Substitutions in a minibinder against the Bacillales ribonuclease P protein component

The surface covered by the binder on the ribonuclease P protein component from Bacillales comprised the edge of a β-sheet, hydrophobic patches on the sheet and an adjoining helix, and loops bearing arginines. All structures and outcomes described here were predicted by computation, and none was tested experimentally.

Target sequence: MKKEHRLRKNEDFQTVFKHGKSVANRQFVVYTFDRNDQDPSRFGLSISKKIGNAVTRNRIKRLVKEVIRHQLDHLPLGQDVVIIARKPVATMDFHDVNKSIHHVFRVAGLMNRNVRQSRS

Starting binder sequence: NIIEKATELVLKLKKIKEGEISGVSYEDVKKQIEKMFSEKPFFAILVEIEGKYYLFVNGKLYEIEAKDFMEAQEIMLDIMDEIEKNQ

Here is the predicted structure of the unmutated complex.
Amino acid sequence: MKKEHRLRKNEDFQTVFKHGKSVANRQFVVYTFDRNDQDPSRFGLSISKKIGNAVTRNRIKRLVKEVIRHQLDHLPLGQDVVIIARKPVATMDFHDVNKSIHHVFRVAGLMNRNVRQSRS
Amino acid sequence: NIIEKATELVLKLKKIKEGEISGVSYEDVKKQIEKMFSEKPFFAILVEIEGKYYLFVNGKLYEIEAKDFMEAQEIMLDIMDEIEKNQ
């Protein structure tokens, strides 16, 4: 995932937590904050140590980052998004993570019109 | 989208309760709204409107008392955990 799409500063994470919207499904909690600008959306990932060891957490990080990378063209601009993996994610593969992220992003209002227009 | 509709629909319920919209039943409209948020896989949404917090969890609307967004979030997750425990 390119540097321009990474939420990295602790200050920016705190802004999202404090002023953002929150949605959740069984696998993920998502906080969103509308910066109200035209810059690229940024994504931060938080994985509790309760979910698994470092190997498992790094695997989950890679899976989620890859899913987001595939969806970037369908996501809006100007959003700061924090994604928190819940316990069930520890045993999920790419397909399951992709499906769950798509679902929670849709609920969060992050999926744009082009995805919906593909219904023909 | 669903989250944009959540705020709009809670505001509509408040107006019905306060008598600003007539000719409709509060309970009927609430049922319709809850049905819209009752899908699988289940999800939860937290919204703040005029300093008050509202949750949609598994298609049920909760009006909650919380001092800030983080407390409201904790309540939402607690409700989700309870539902998930009972499957």
């Amino acid at each position: 995932m390119k540097k321009e799409h990474r939420l990295r500063k602790n200050e920016d994470f705190q802004t999202v937590f404090k002023h953002g919207k929150s949605v959740a499904n069984r696998q993920f909690v998502v906080y969103t904050f509308d910066r109200n600008d035209q810059d690229p959306s940024r994504f931060g990932l938080s994985i509790s140590k309760k979910i698994g060891n470092a190997v498992t957490r790094n695997r989950i990080k890679r899976l989620v980052k890859e899913v987001i990378r595939h969806q970037l063209d369908h996501l809006p601009l100007g959003q700061d998004v924090v994604i928190i993996a819940r316990k069930p994610v520890a045993t999920m593969d790419f397909h399951d993570v992709n499906k769950s992220i798509h679902h929670v992003f849709r609920v969060a209002g992050l999926m744009n019109r082009n995805v919906r227009q593909s219904r023909s | 989208n669903i989250i944009e509709k959540a705020t709009e629909l809670v505001l509509k319920l408040k107006k019905i309760k306060e008598g600003e919209i007539s000719g409709v039943s509060y309970e009927d409209v609430k049922k319709q709204i809850e049905k819209m948020f009752s899908e699988k896989p289940f999800f939860a949404i937290l919204v703040e409107i005029e300093g008050k917090y509202y949750l949609f969890v598994n298609g049920k609307l909760y009006e909650i008392e919380a001092k800030d967004f983080m407390e409201a979030q904790e309540i939402m997750l607690d409700i989700m955990d309870e539902i998930e425990k009972n499957q």

In the starting model, binder A44 and L46 paired through backbone hydrogen bonds with target A24 and S22. Binder I3, F43 and I45 covered the patch around target V23, V107 and A108, while the binder's third helix ran from target Y31 to R26 and R86.

1. The substitution P to H at position 41 was annotated as lowering predicted affinity. In this binder loop, proline had rested against target H103 and made a backbone hydrogen bond to it. Histidine kept the contact but lost the bond, possibly because the rigid proline ring had held the loop in a suitable shape.

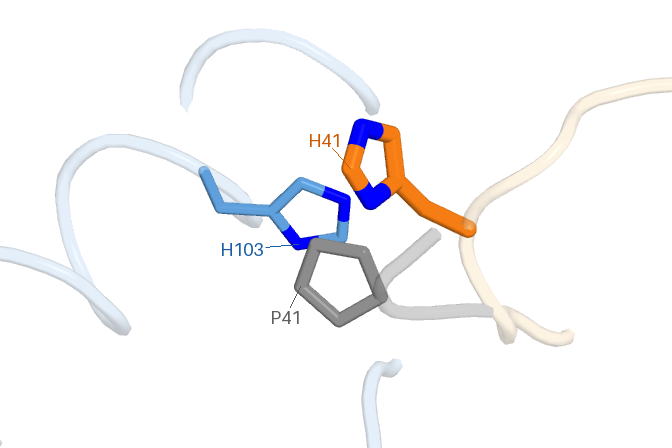
P to H at position 41 beside target H103, with the old side chain gray, the new one orange and the target residue blue. Only one of the repeated predictions is pictured each time, with dashes for its possible hydrogen bonds; the text goes by what most predictions agree on, which may be fewer bonds.

2. L to F at position 46 appeared detrimental to modelled binding. Leucine, in the binder's first strand, had lain against target S22 while their backbones paired. The candidate could not be placed reliably on the target, so crowding of the strand pairing by the larger ring remained a conjecture.

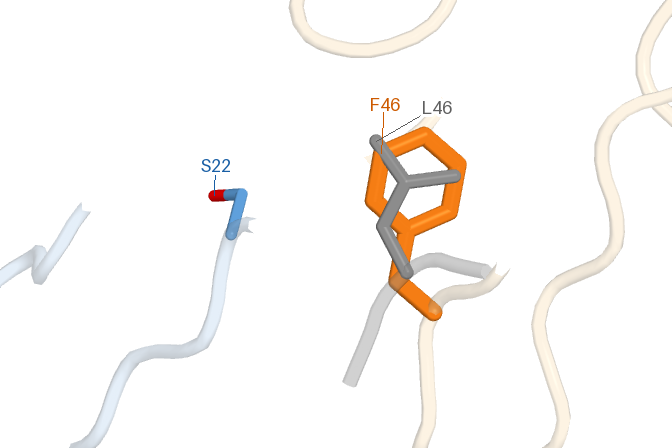
L to F at position 46 near target S22, with the candidate laid onto the earlier design's pose.

3. With P to K at position 41, predicted binding went down. Lysine made no stable contact with target H103 or any other target residue, and contacts shifted along the binder's third helix. As with histidine, the loss of proline may have loosened the loop. The starting sequence remained the best design so far.

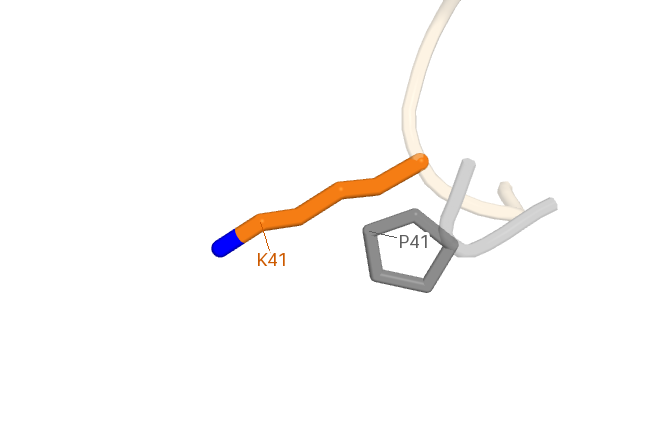
P to K at position 41, with the old binder laid onto the new pose and no target residue close enough to be drawn.

4. The candidate combining I to L at position 2 with E to I at position 84 was annotated as enhancing predicted affinity. Leucine in the first helix reached target V107, whereas isoleucine had lacked a steady partner. In the third helix, binder I84 stayed against target R26 but gave up the glutamate's salt bridge to target R86. Nonpolar contact may have outweighed that loss, although the substitutions were not separated. Both were carried forward.

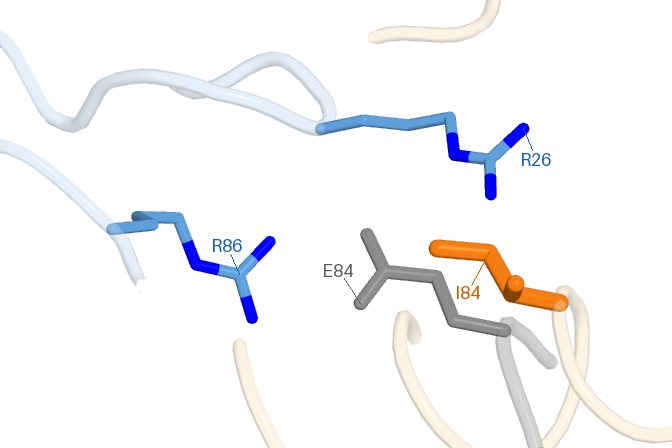
E to I at position 84, with target R26 and R86.

5. P to Q at position 41, together with I to L at position 84, appeared strongly detrimental to computed binding. Glutamine still touched and hydrogen-bonded to target H103, and leucine still met target R26. Binder N1 and M80 lost contact with target G109 and N25, respectively. These modest changes hardly explained so large a decline, though it agreed with the earlier replacements of proline.

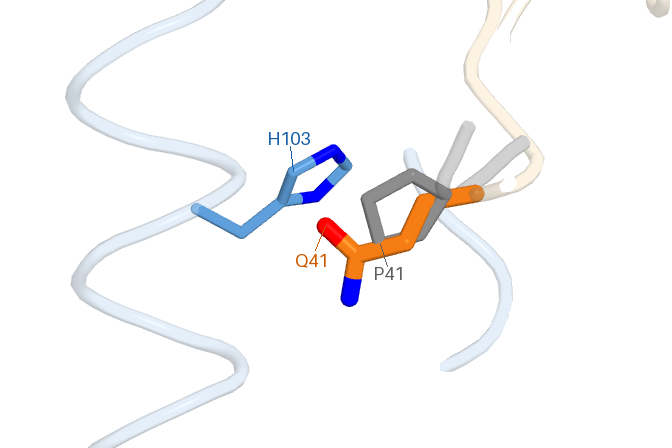
P to Q at position 41, with target H103.

6. With F to N at position 43, M to A at position 70 and Q to R at position 73, predicted binding went down sharply. Binder F43 had covered target V107, binder Q73 had hydrogen-bonded to target Y31, and binder M70 had no regular partner. No dependable arrangement of the new complex emerged. Losing a hydrophobic ring and bringing a long cation toward a basic protein were both plausible causes.

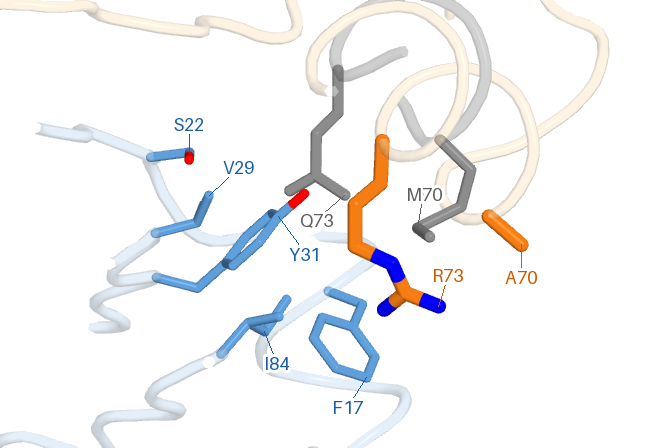
Q to R at position 73 and M to A at position 70, with target F17, S22, V29, Y31 and I84.

7. Q to N at position 73 was annotated as affinity-enhancing in the prediction. In the best design so far, this third-helix glutamine had hydrogen-bonded only to target Y31. Asparagine kept that bond and the contact with the tyrosine, and also bonded to target S22. Being one methylene shorter, it probably placed its amide better between the two residues. It was carried forward.

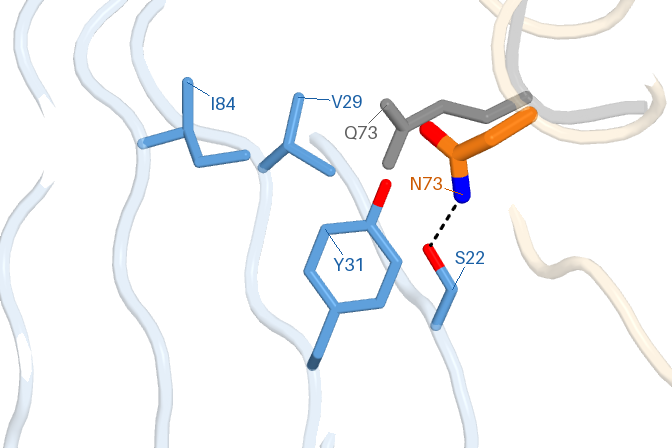
Q to N at position 73, with target S22, V29, Y31 and I84.

8. I to L at position 3 appeared inconsequential for modelled binding. Both isomers, in the first helix, nestled against target K21, V23 and A108, although binder I45 lost its contact with V23. The site seemed to tolerate either branching pattern here, and isoleucine was retained.

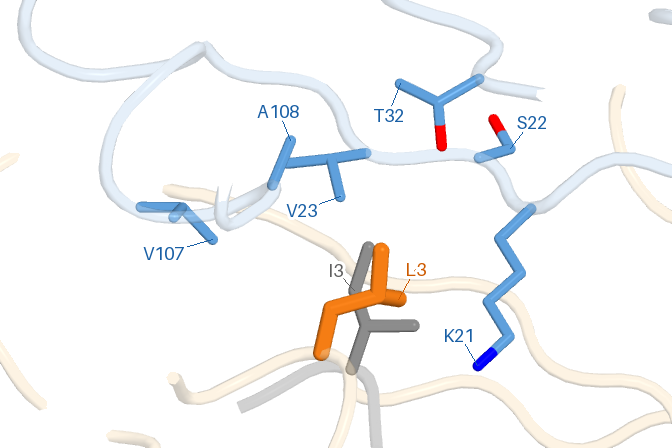
I to L at position 3, with target K21, S22, V23, T32, V107 and A108.

9. With M to W at position 80, predicted binding fell steeply. Methionine in the third helix had lain over target A24 and N25. Tryptophan met target N25, R26 and R86 but left A24, and binder L46 lost its packing against target S22. The rigid indole was presumably too bulky for the space that flexible methionine had filled beside the paired strands.

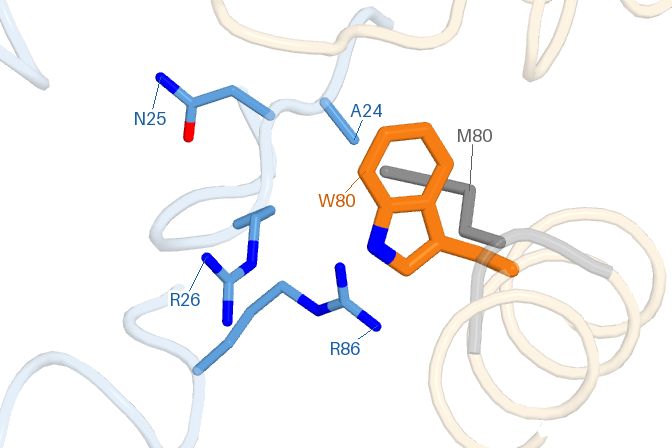
M to W at position 80, with target A24, N25, R26 and R86.

10. L to E at position 77 was annotated as preserving predicted affinity. This third-helix glutamate kept leucine's contact with target V29 and added a salt bridge to target R86, while binder F42 reached target R26. The cost of partly burying a charge may have offset the new attraction. The candidate was not adopted.

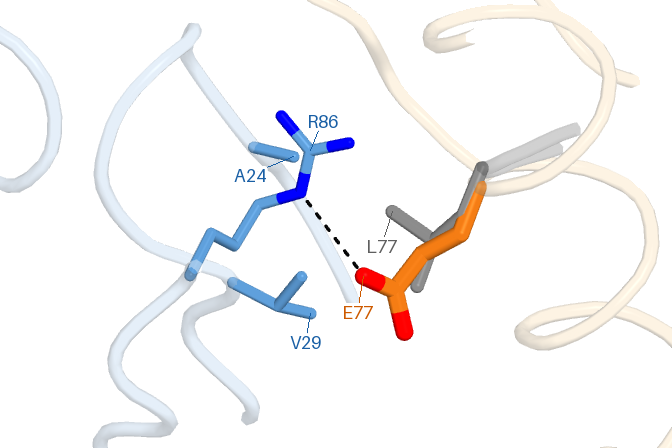
L to E at position 77, with target A24, V29 and R86.

11. M to E at position 36, K to P at position 40 and L to E at position 77 together appeared beneficial to computed binding. Binder E77 again touched target V29 and paired with target R86. Binder F42 gained target R26, and binder M76 gained target A24 and V29, while binder N1 and L46 lost some packing. Neither E36, in the binder's second helix, nor P40, in the following loop, engaged the target steadily. Because E77 alone had been neutral, one or both probably helped indirectly, perhaps by stiffening the loop or making the binder more negative opposite a basic target. All three were carried forward.

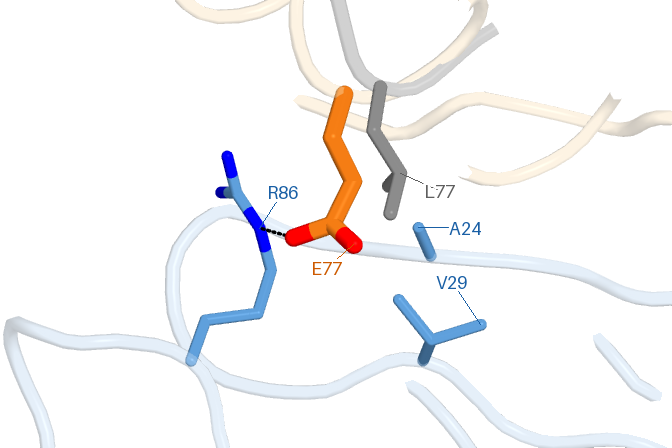
L to E at position 77 in the triple substitution, with target A24, V29 and R86.

12. With I to L at position 3 and F to S at position 43, predicted binding dropped greatly. Leucine kept isoleucine's contacts and added a backbone hydrogen bond to target V107. Serine only grazed V107 and its surroundings, and binder M76 lost target A24 and V29. Since L3 had been tolerated in an earlier background, removal of the aromatic ring was the likelier cause, though it was not tested alone.

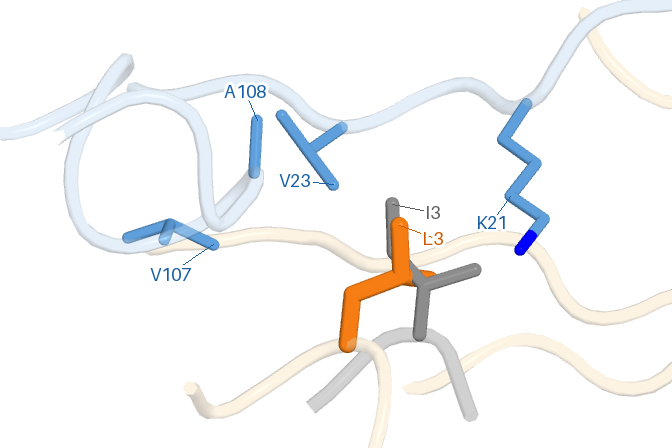
I to L at position 3, with target K21, V23, V107 and A108.

13. The candidate with N to S at position 1, I to L at position 3 and K to D at position 52 was annotated as lowering predicted affinity. The terminal serine brushed target R106 through G109, where asparagine had brushed only G109. Binder L3 again formed a backbone bond with target V107. Position 52, in the second strand, had no lasting target contact before or after. The contacts did not explain the decline.

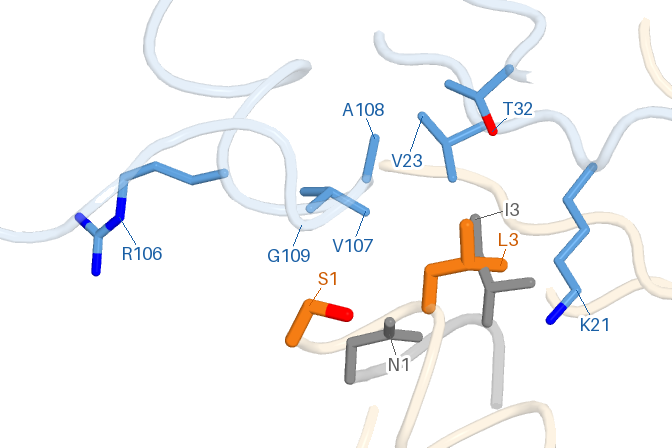
I to L at position 3 and N to S at position 1, with target K21, V23, T32 and R106 through G109.

14. F to L at position 42, I to L at position 45 and E to I at position 48 appeared highly detrimental to modelled binding. Binder F42 had leaned on target R26, which leucine merely skimmed. In the first strand, L45 kept target V23 but lost V107, while position 48 remained without a steady partner. Binder M76 also lost target A24 and V29. Thinner hydrophobic coverage was a reasonable explanation, but no single substitution could be blamed.

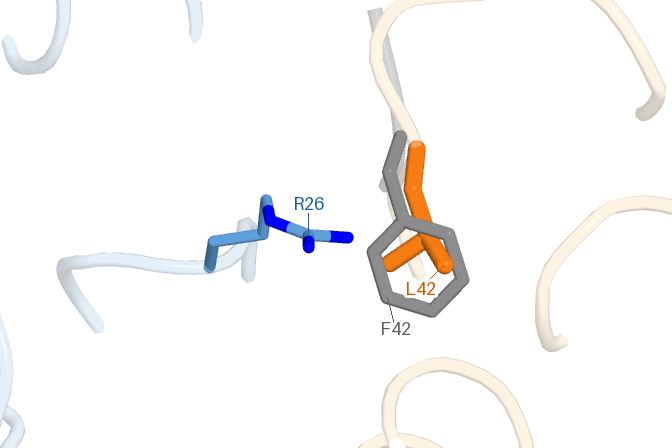
F to L at position 42, with target R26.

15. With N to S at position 1 alone, predicted binding stayed about level. Either small polar residue made only glancing contact with target G109, and asparagine was retained. This suggested that the decline in candidate 13 had come from D52, L3 or the combination, rather than from serine by itself.

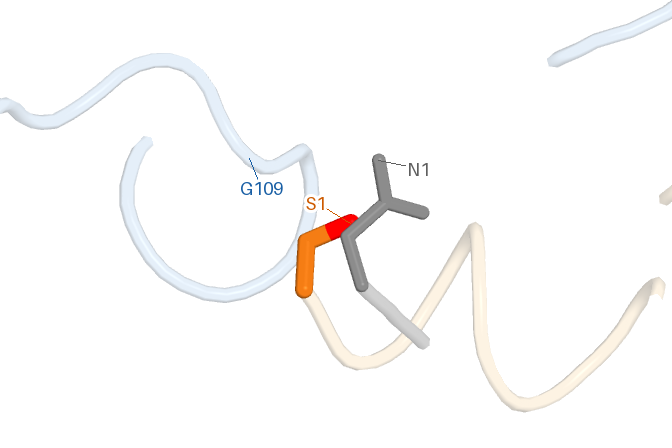
N to S at position 1, with target G109.

16. The pairing of I to L at position 3 with L to F at position 61 was annotated as lowering predicted affinity. Binder L3 kept target K21 and V23 and bonded to the V107 backbone, but lost A108. Binder M76 lost its contacts, although binder N1, L2 and F42 gained others. Position 61, in the third strand, made no consistent target contact with either residue, so any effect of phenylalanine probably arose within the binder. The two contributions were not resolved.

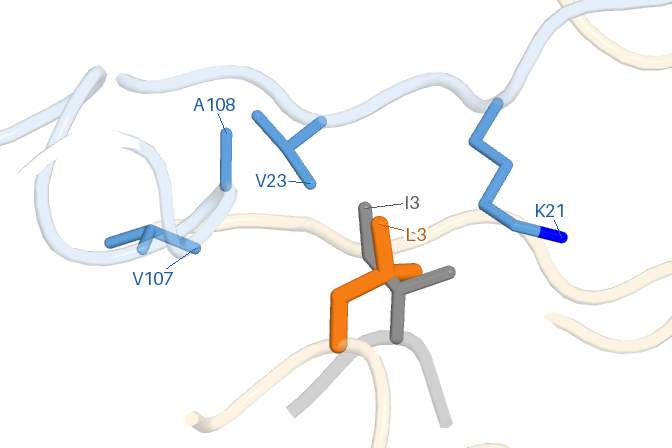
I to L at position 3, with target K21, V23, V107 and A108.

Candidate 11 was the best design overall and was predicted to bind far better than the start, with a confidently modelled interface. It carried L2, E36, P40, N73, E77 and I84 in place of the original residues.

Final binder sequence: NLIEKATELVLKLKKIKEGEISGVSYEDVKKQIEKEFSEPPFFAILVEIEGKYYLFVNGKLYEIEAKDFMEANEIMEDIMDEIIKNQ

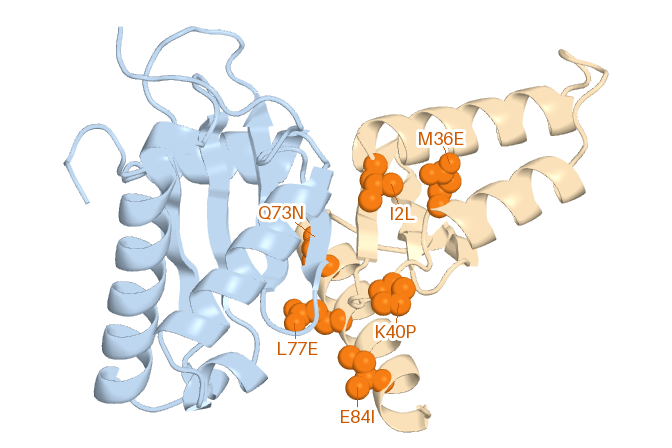
The final complex, with the target pale blue, the binder pale orange and side chains that differ from the start shown as orange spheres.

The predictions favored a binder whose A44 and L46 backbones paired with target A24 and S22, with closely fitted hydrophobic side chains on either side. Binder I3, F43 and I45 covered the patch around target V23 and V107, while binder M76 and flexible M80 covered target A24. Aromatic F69 lay against target Y31, and binder F42 and I84 met target R26. The preferred polar groups were a short amide at position 73, near target S22 and Y31, and carboxylates at 77 and 81 facing target R86, although E77 brought no gain alone. The predictions disfavored replacing proline at 41, beside target H103, and placing bulky aromatics at 46 or 80. They also argued against shrinking the phenylalanines at 42 and 43, though that evidence came only from combined substitutions.